A proline in a surface loop, preceded by an aspartate, a tyrosine and an arginine, is the landmark of this site on a bacterial GNAT-family acetyltransferase. The binder is a helical minibinder of 72 residues. All complexes here are computer models, and all outcomes are predictions drawn from them, not measurements.

Target: MNKISMRRAQPSDVPALMDLLRQVNEVHFRGRPDLFRRATKYSADDVSATMSDDDRPIFVATDGSRVLAHIFCQVRDYRPNPLLQDIKTLYIDDVCVSDTTRGMGIGRIAMDWIFDWARSEGFYNVTLGVWECNPGARAFYEAVGMQVQETVMEKILR

Starting binder: MERLLRELRRLLAELEENADTPAFPQILVEANMVVLEIQEIESREGRRGGGSAEFIREFARVKKGVRAFIRR

A model of the two together, with the target as the first chain:
């Protein structure tokens, strides 16, 4: 059994990252086709351009030969801010675990790692948004110890 | 998004012009609020065209300089 490790994404990972972006989009499209198109959040060019940006780190979980998961991050530095304390937040913009690795615990390994990494980098917290049309993701984040910070309410007007 | 990028560009120029004036701290807060708004839009809608990154990196350099000075 190959060891699972976490590292920064590299340009050679782009094809795998695009596959994972398509995978997560399919979940959202199936749940809310009124809101989501079948697409990817980022183009391959956007992903490539981001890899050297330390304010938008991309991490991958790998077994040495395959990309099994990705975490797209965004550094949100609230310093200075008139309302919020002097903190910085690691915002998780997108998380996807390959559906071919179901049951291997990759998601927990990746999330535990990113929490430790963020702590070592001086982040106050890690936050993300989860769509209600993906209830499995919400349950997963709660299981790894995340709590609701805020809720966005929706009234659909036809 | 174009409006926010124009605003950030303007604020970066004002930070340079006001580097040693009493207006600098308020301009810094305004620029940071614009960056945070850009980041929220990108996380919801994705990044198309990539134009925000250069300005956000420029502002990050400004903030890094301010913090290094304070730590002396």
């Amino acid at each position: 059994m190959n060891k699972i490790s976490m590292r920064r994404a590299q340009p050679s990972d782009v094809p795998a990252l695009m596959d994972l972006l398509r995978q997560v989009n399919e979940v959202h499209f199936r749940g809310r086709p009124d809101l989501f198109r079948r697409a990817t959040k980022y183009s391959a060019d956007d992903v490539s351009a981001t890899m050297s940006d330390d304010d938008r780190p991309i991490f991958v979980a790998t077994d040495g030969s395959r990309v099994l998961a990705h975490i797209f991050c965004q550094v949100r530095d609230y310093r200075p801010n008139p309302l919020l304390q002097d903190i910085k937040t690691l915002y998780i913009d997108d998380v996807c675990v390959s559906d071919t690795t179901r049951g291997m615990g990759i998601g927990r390994i990746a999330m535990d790692w990113i929490f430790d990494w963020a702590r070592s980098e001086g982040f106050y917290n890690v936050t993300l948004g989860v769509w209600e049309c993906n209830p499995g993701a919400r349950a997963f984040y709660e299981a790894v110890g995340m709590q609701v910070q805020e809720t966005v309410m929706e009234k659909i007007l036809r | 998004m174009e409006r926010l990028l124009r605003e950030l560009r303007r604020l970066l120029a004002e930070l340079e012009e006001n580097a040693d004036t009493p207006a600098f701290p308020q301009i810094l807060v305004e620029a940071n609020m614009v960056v945070l708004e850009i980041q929220e839009i990108e996380s919801r809608e994705g990044r198309r065209g990539g134009g925000s990154a250069e300005f956000i990196r420029e502002f990050a350099r400004v903030k890094k300089g301010v913090r290094a000075f304070i730590r002396r």

The binder's second helix meets that proline, target Pro80, and a loop leads on to its third helix, which faces acidic target residues. Each step mutates the parent, meaning the best design so far, and is compared with it.

## Step 1: Position 70

Problem: Is predicted binding impaired by I70K?

Solution: Yes, impaired. Binder Ile70, in helix 3, has no steady target contact, yet with lysine the binder finds no reliable placement. The contacts do not explain why, and the parent stays.

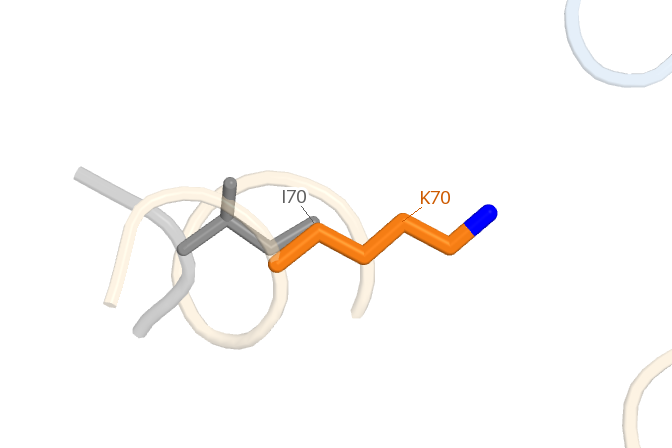
I70K, with the old side chain gray and the new one orange; target residues, blue in close-ups, are too distant to appear. Throughout, dashed lines are the polar contacts of just the one model drawn; the description keeps to bonds found in a majority of the models.

## Step 2: Position 63

Problem: Is the interaction likely to be reinforced by K63L?

Solution: No, likely undermined. In helix 3, binder Lys63 forms a salt bridge with target Asp77 and hydrogen bonds to the backbone of Asp77 and Arg79. Leucine's side chain can do neither, which may be why the docking becomes uncertain. Lysine stays.

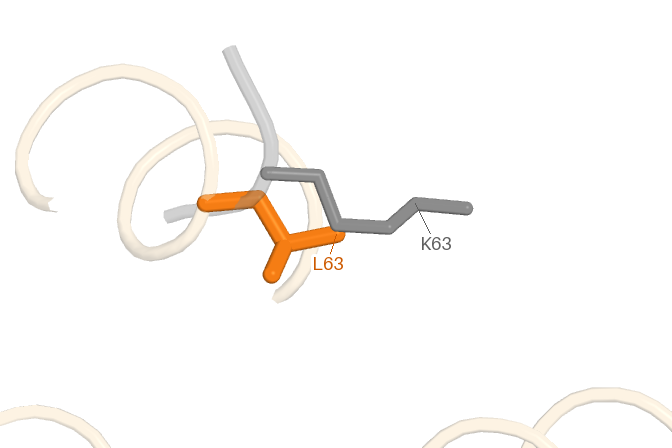
K63L, with the old binder overlaid on the new pose.

## Step 3: Position 67

Problem: Does R67V impair modelled binding?

Solution: Yes, it does. Binder Arg67, also in helix 3, pairs with target Asp77, though it lies near the like-charged Arg79. Valine leaves no convincing arrangement, suggesting that the attraction outweighs the repulsion. Arginine stays.

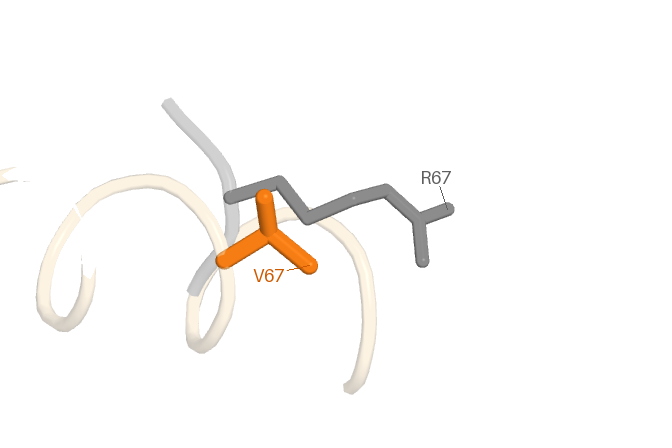
R67V, with the old binder overlaid on the new pose.

## Step 4: Position 42

Problem: What is the predicted consequence of E42Q?

Solution: Improvement, and a large one. Binder Glu42, in helix 2, forms a salt bridge with target Arg56, whereas neutral glutamine only grazes Lys41, Tyr42, Arg56 and Gln74. The whole binder shifts. Its Ala53 gains contact with target Asp45 and Asp46, and its Asn32 trades packing against Pro80 for a hydrogen bond to the Arg79 backbone, while its Lys63 loses that backbone bond and the Asp77 salt bridge. Releasing Arg56 plausibly permits a better overall fit. E42Q is carried forward.

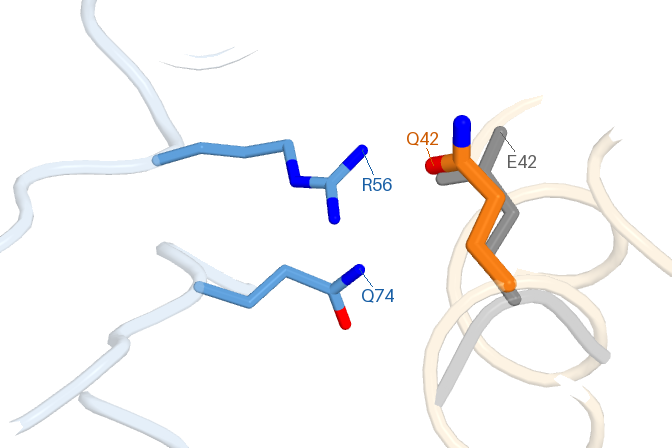
E42Q with target Arg56 and Gln74.

## Step 5: Positions 46, 53 and 67

Problem: How does G46Y/A53D/R67K affect complex formation?

Solution: It is predicted to be essentially unaffected. In the binder's loop, Tyr46 reaches target Leu35. Binder Asp53 still rests against target Asp45 but brings a like charge, and Lys67 preserves the salt bridge that Arg67 now makes with target Asp55. Gains and losses may cancel, and the parent stays.

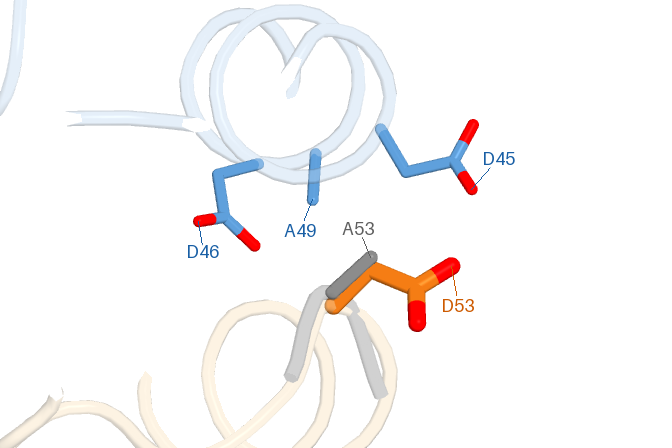
A53D with target Asp45, Asp46 and Ala49.

## Step 6: Position 9

Problem: Any binding penalty from R9Q?

Solution: None is predicted, and no bonus either. Neither side chain at this helix 1 position steadily touches the target. Binder Arg47 gains a hydrogen bond to the target's Thr40 backbone, without evident benefit. The parent stays.

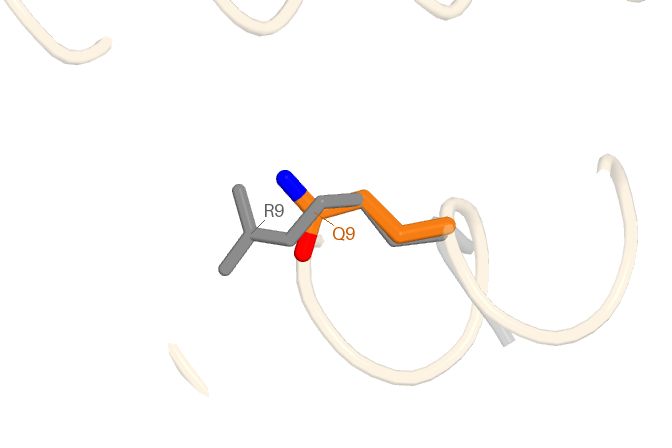
R9Q, with no target residue close enough to draw.

## Step 7: Position 57

Problem: Is predicted binding impaired by R57L?

Solution: No, it is preserved. Leucine lies against target Ala49, as binder Arg57 in helix 3 does, so a hydrocarbon surface seems sufficient. Binder Asn32 loses its bond to the target's Arg79 backbone at no apparent cost. The parent stays.

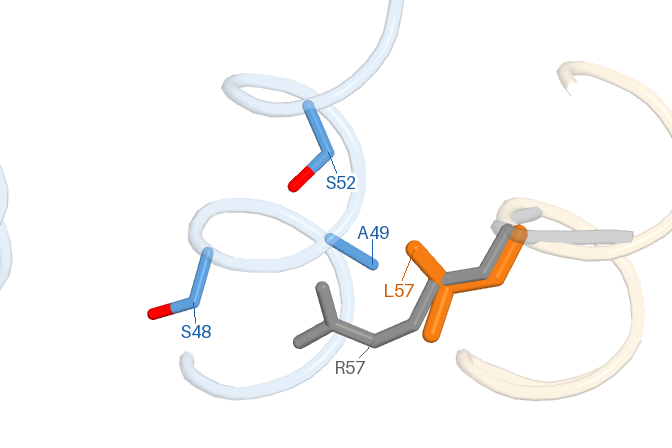
R57L with target Ser48, Ala49 and Ser52.

## Step 8: Position 47

Problem: Is the interaction likely to be reinforced by R47P?

Solution: No, likely left as is. Arg47 in the binder's loop leans on target Lys41, while proline makes no lasting contact, suggesting that this packing contributes little. The parent stays.

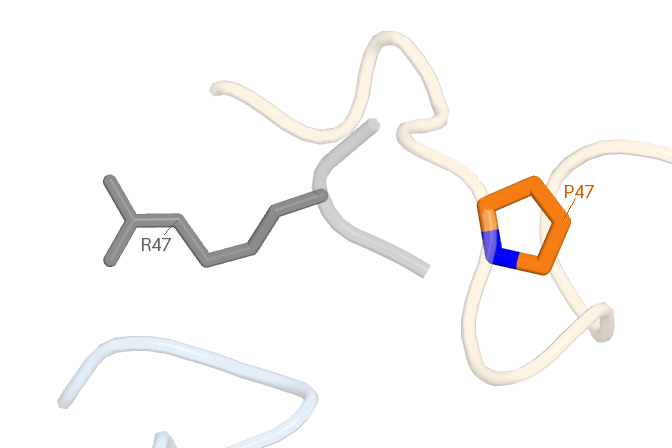
R47P, with the old binder overlaid on the new pose.

## Step 9: Position 57

Problem: Does R57E impair binding?

Solution: No; modelled binding is left intact. Glutamate keeps the contact with target Ala49, and binder Arg47 picks up the target's Thr40 backbone. Positive, neutral and negative residues fare alike at binder position 57, so charge appears unimportant there. The parent stays.

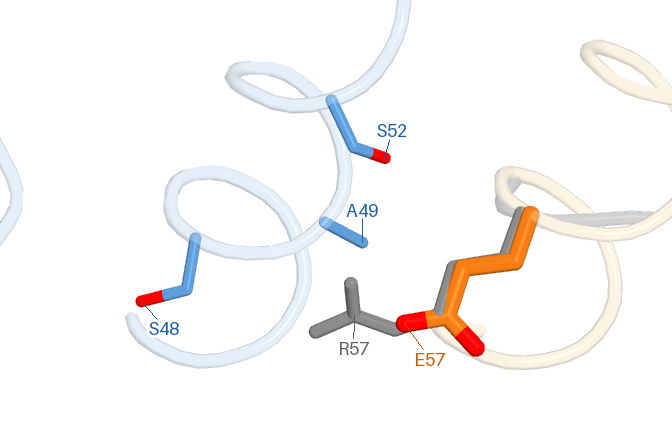
R57E with target Ser48, Ala49 and Ser52.

## Step 10: Position 47

Problem: What verdict describes the predicted effect of R47S?

Solution: Improvement. Where arginine merely rests on target Lys41, binder Ser47 makes a backbone-to-backbone hydrogen bond with it, nestles against Tyr42, and hydrogen bonds to Asp46 and the Ser43 backbone. Binder Ser52 also bonds to Asp46, although binder Ile70 leaves Pro80. A small hydroxyl-bearing residue probably lets the two loops meet closely, and unlike proline it retains a backbone NH. R47S is carried forward.

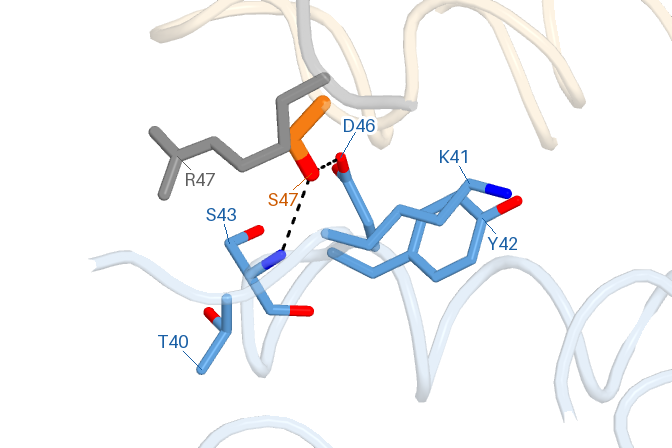
R47S with target Thr40, Lys41, Tyr42, Ser43 and Asp46.

## Step 11: Positions 53, 70 and 71

Problem: What does A53P/I70R/R71D do to complex formation?

Solution: It is predicted to be favoured. Binder Ile70 only brushes target Arg79, but Arg70 forms a salt bridge with Asp77, bonds to the Arg79 backbone and lies along Arg79 and Pro80, despite the nearby positive charge. Binder Pro53 keeps touching target Asp45, and Asp71, like the arginine it replaces, has no steady partner. Binder positions 52 and 53 lose their bonds to target Asp46, while the backbone of Gln42 gains one to target Tyr42. Arg70 is a plausible contributor, but no variant isolates it. All three mutations are carried forward.

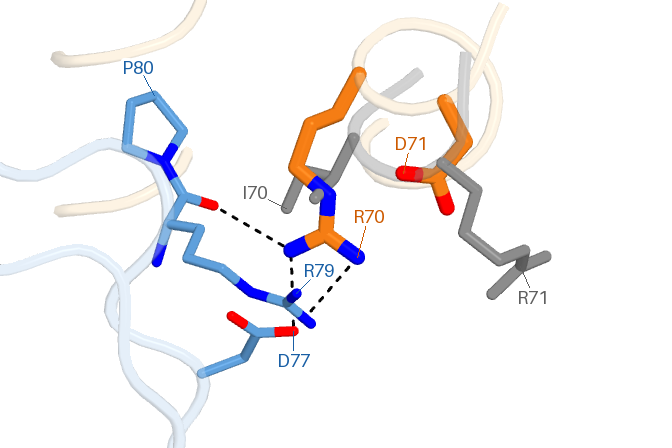
I70R/R71D with target Asp77, Arg79 and Pro80.

## Step 12: Position 56

Problem: Any binding penalty from I56L?

Solution: Yes, a predicted penalty. Both isomers touch target Asp46 and Ala49 from helix 3, but with leucine, binder Ser47 loses its packing against Tyr42 and binder Arg57 against Ala49. The different branching may disturb the neighbouring fit. Isoleucine stays.

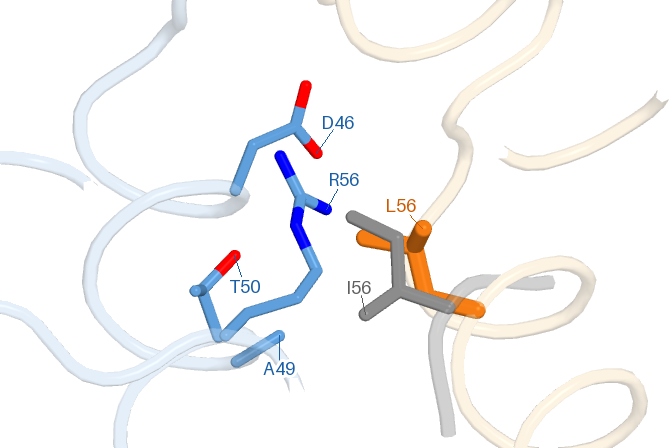
I56L with target Asp46, Ala49, Thr50 and Arg56.

## Step 13: Positions 28, 32 and 53

Problem: Is predicted binding impaired by L28I/N32L/P53T?

Solution: Yes, severely. In the parent, Leu28 and Asn32 of helix 2 press against target Pro80, Asn32 bonds to the target backbone at Asp77 and Pro80, and Pro53 meets target Asp45. The variant has no dependable docking. Losing asparagine's amide could matter, but the mutations cannot be separated. None is kept.

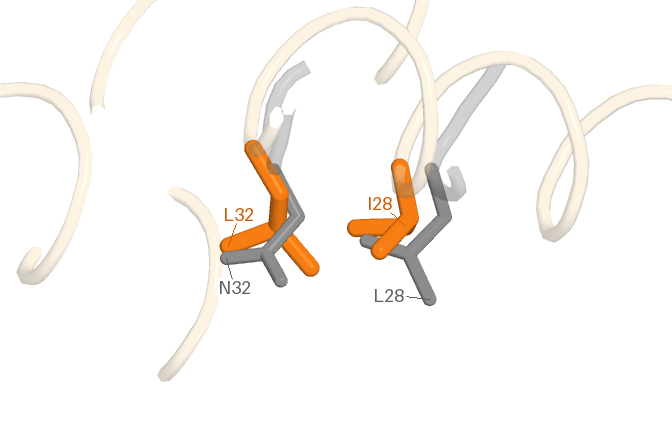
L28I/N32L, with the old binder overlaid on the new pose.

## Step 14: Position 42

Problem: Is the interaction likely to be reinforced by Q42D?

Solution: No, likely undermined. Aspartate restores the salt bridge to target Arg56, but target Tyr42 loses both its bond to this residue's backbone and its packing with binder Ser47. Both acids trail glutamine here, so pairing with Arg56 may compromise the surrounding fit. Glutamine stays.

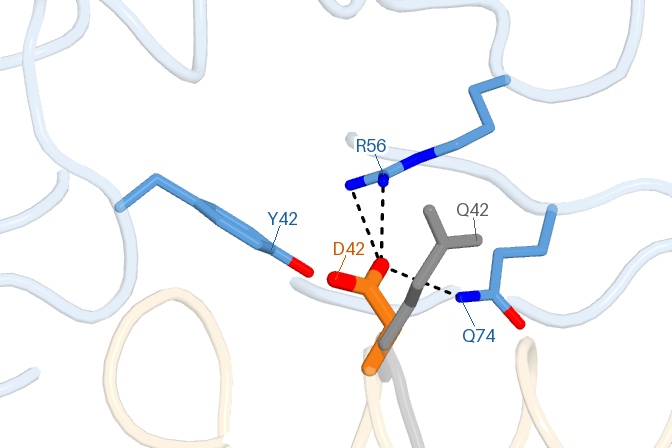
Q42D with target Tyr42, Arg56 and Gln74.

## Step 15: Positions 39, 47 and 70

Problem: Does Q39R/S47N/R70D impair modelled binding?

Solution: Yes, greatly. Binder Gln39, in helix 2, engages target Gln74 and the Val75 backbone, Ser47 holds the target's Lys41 loop, and Arg70 pairs with target Asp77. With all three replaced, no trustworthy pose emerges. Added bulk at the first two positions or charge reversal at the third could be responsible. The parent stays.

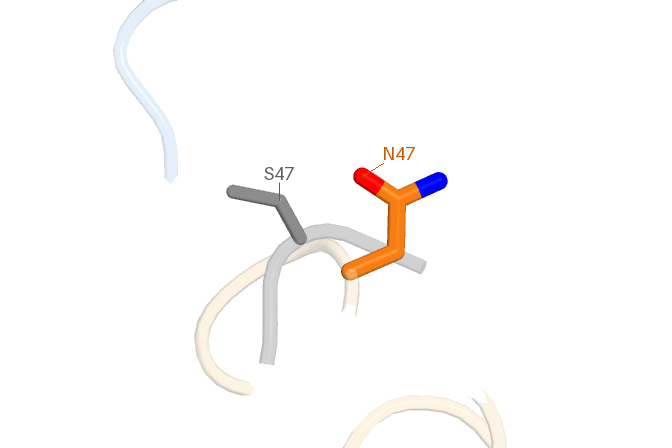
S47N, with the old binder overlaid on the new pose.

## Step 16: Position 52

Problem: What is the predicted consequence of S52T?

Solution: None. Serine and threonine both just skim target Asp46 from the binder's loop. A salt bridge appears between binder Lys64 and target Asp54 without a clear advantage. The parent stays.

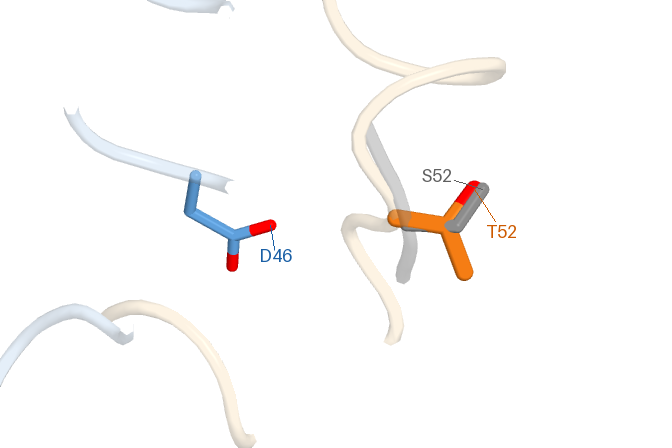
S52T with target Asp46.

## Step 17: Positions 36, 46 and 60

Problem: How does L36K/G46N/A60K affect complex formation?

Solution: It is predicted to be strongly disfavoured. Binder Leu36, in helix 2, covers target Arg76 and Tyr78, whereas lysine retains only Tyr78. The binder's Asn46 loses glycine's glancing loop contacts, and its Lys60, in helix 3, keeps touching target Asp53 and adds a bond to the target's Ser52 backbone. Binder Val29 and Asn32 stop packing against Pro80, with Asn32 moving from target Asp77 to Tyr78 and Arg79. A charge in a hydrophobic contact might cause this rearrangement, but L36K is not tested alone. The parent stays.

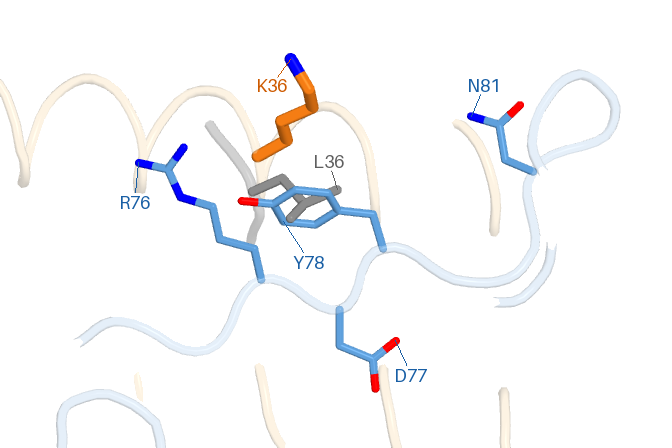
L36K with target Arg76, Asp77, Tyr78 and Asn81.

## Step 18: Position 42

Problem: Any binding penalty from Q42H?

Solution: Yes, a penalty is predicted. Histidine lacks the backbone hydrogen bond that binder Gln42 makes with target Tyr42, and only grazes Lys41, Tyr42, Arg56 and Gln74. Avoiding a negative charge seems insufficient, and a flexible amide may fit better than a ring. Glutamine stays.

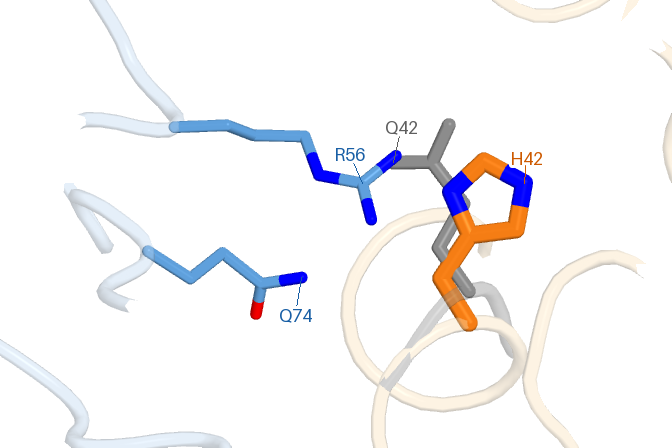
Q42H with target Arg56 and Gln74.

## The resulting design

The best design carries E42Q/R47S/A53P/I70R/R71D. It is predicted to bind far better than the start, with a confidently modelled interface.

Final binder: MERLLRELRRLLAELEENADTPAFPQILVEANMVVLEIQEIQSREGSRGGGSPEFIREFARVKKGVRAFRDR

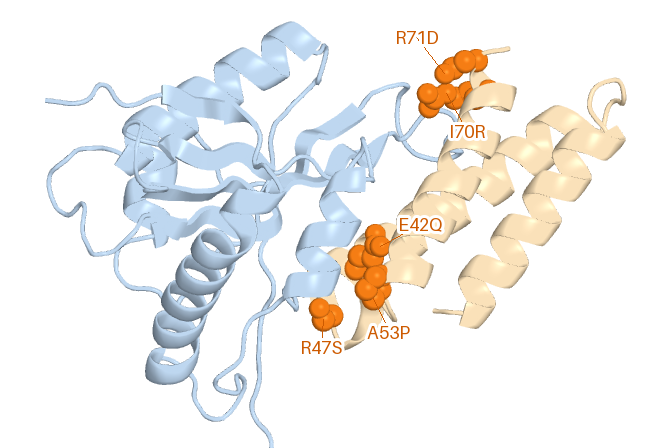
The whole final complex, with the target pale blue, the binder pale orange and side chains that differ from the start as orange spheres.

## What this target wants

On binder helix 2, the predictions favour hydrophobic residues at 28, 29, 33 and 36 against target Tyr78, Pro80 and Pro82, and amides at 32 and 39 that bond to the target backbone, although none of these is varied alone. Binder Glu40 and Ser43 engage target Arg76 but are untested. The clearest preferences are glutamine at binder position 42 and a small, hydrogen-bonding serine at 47.

On helix 3, they favour isoleucine at 56 and positive side chains at 63 and 67, which finally face target Asp53 and Asp55. Arginine at 70, reaching target Asp77, is favoured in company with binder Pro53 and Asp71. Binder positions 9, 52 and 57 tolerate the mutations tried.

The predictions argue against acids or histidine at 42, leucine at 56, aliphatic replacements at 63 and 67, and assuming that lysine can stand in for arginine at 70. At this site, an added salt bridge appears worthwhile only if the surrounding fit survives.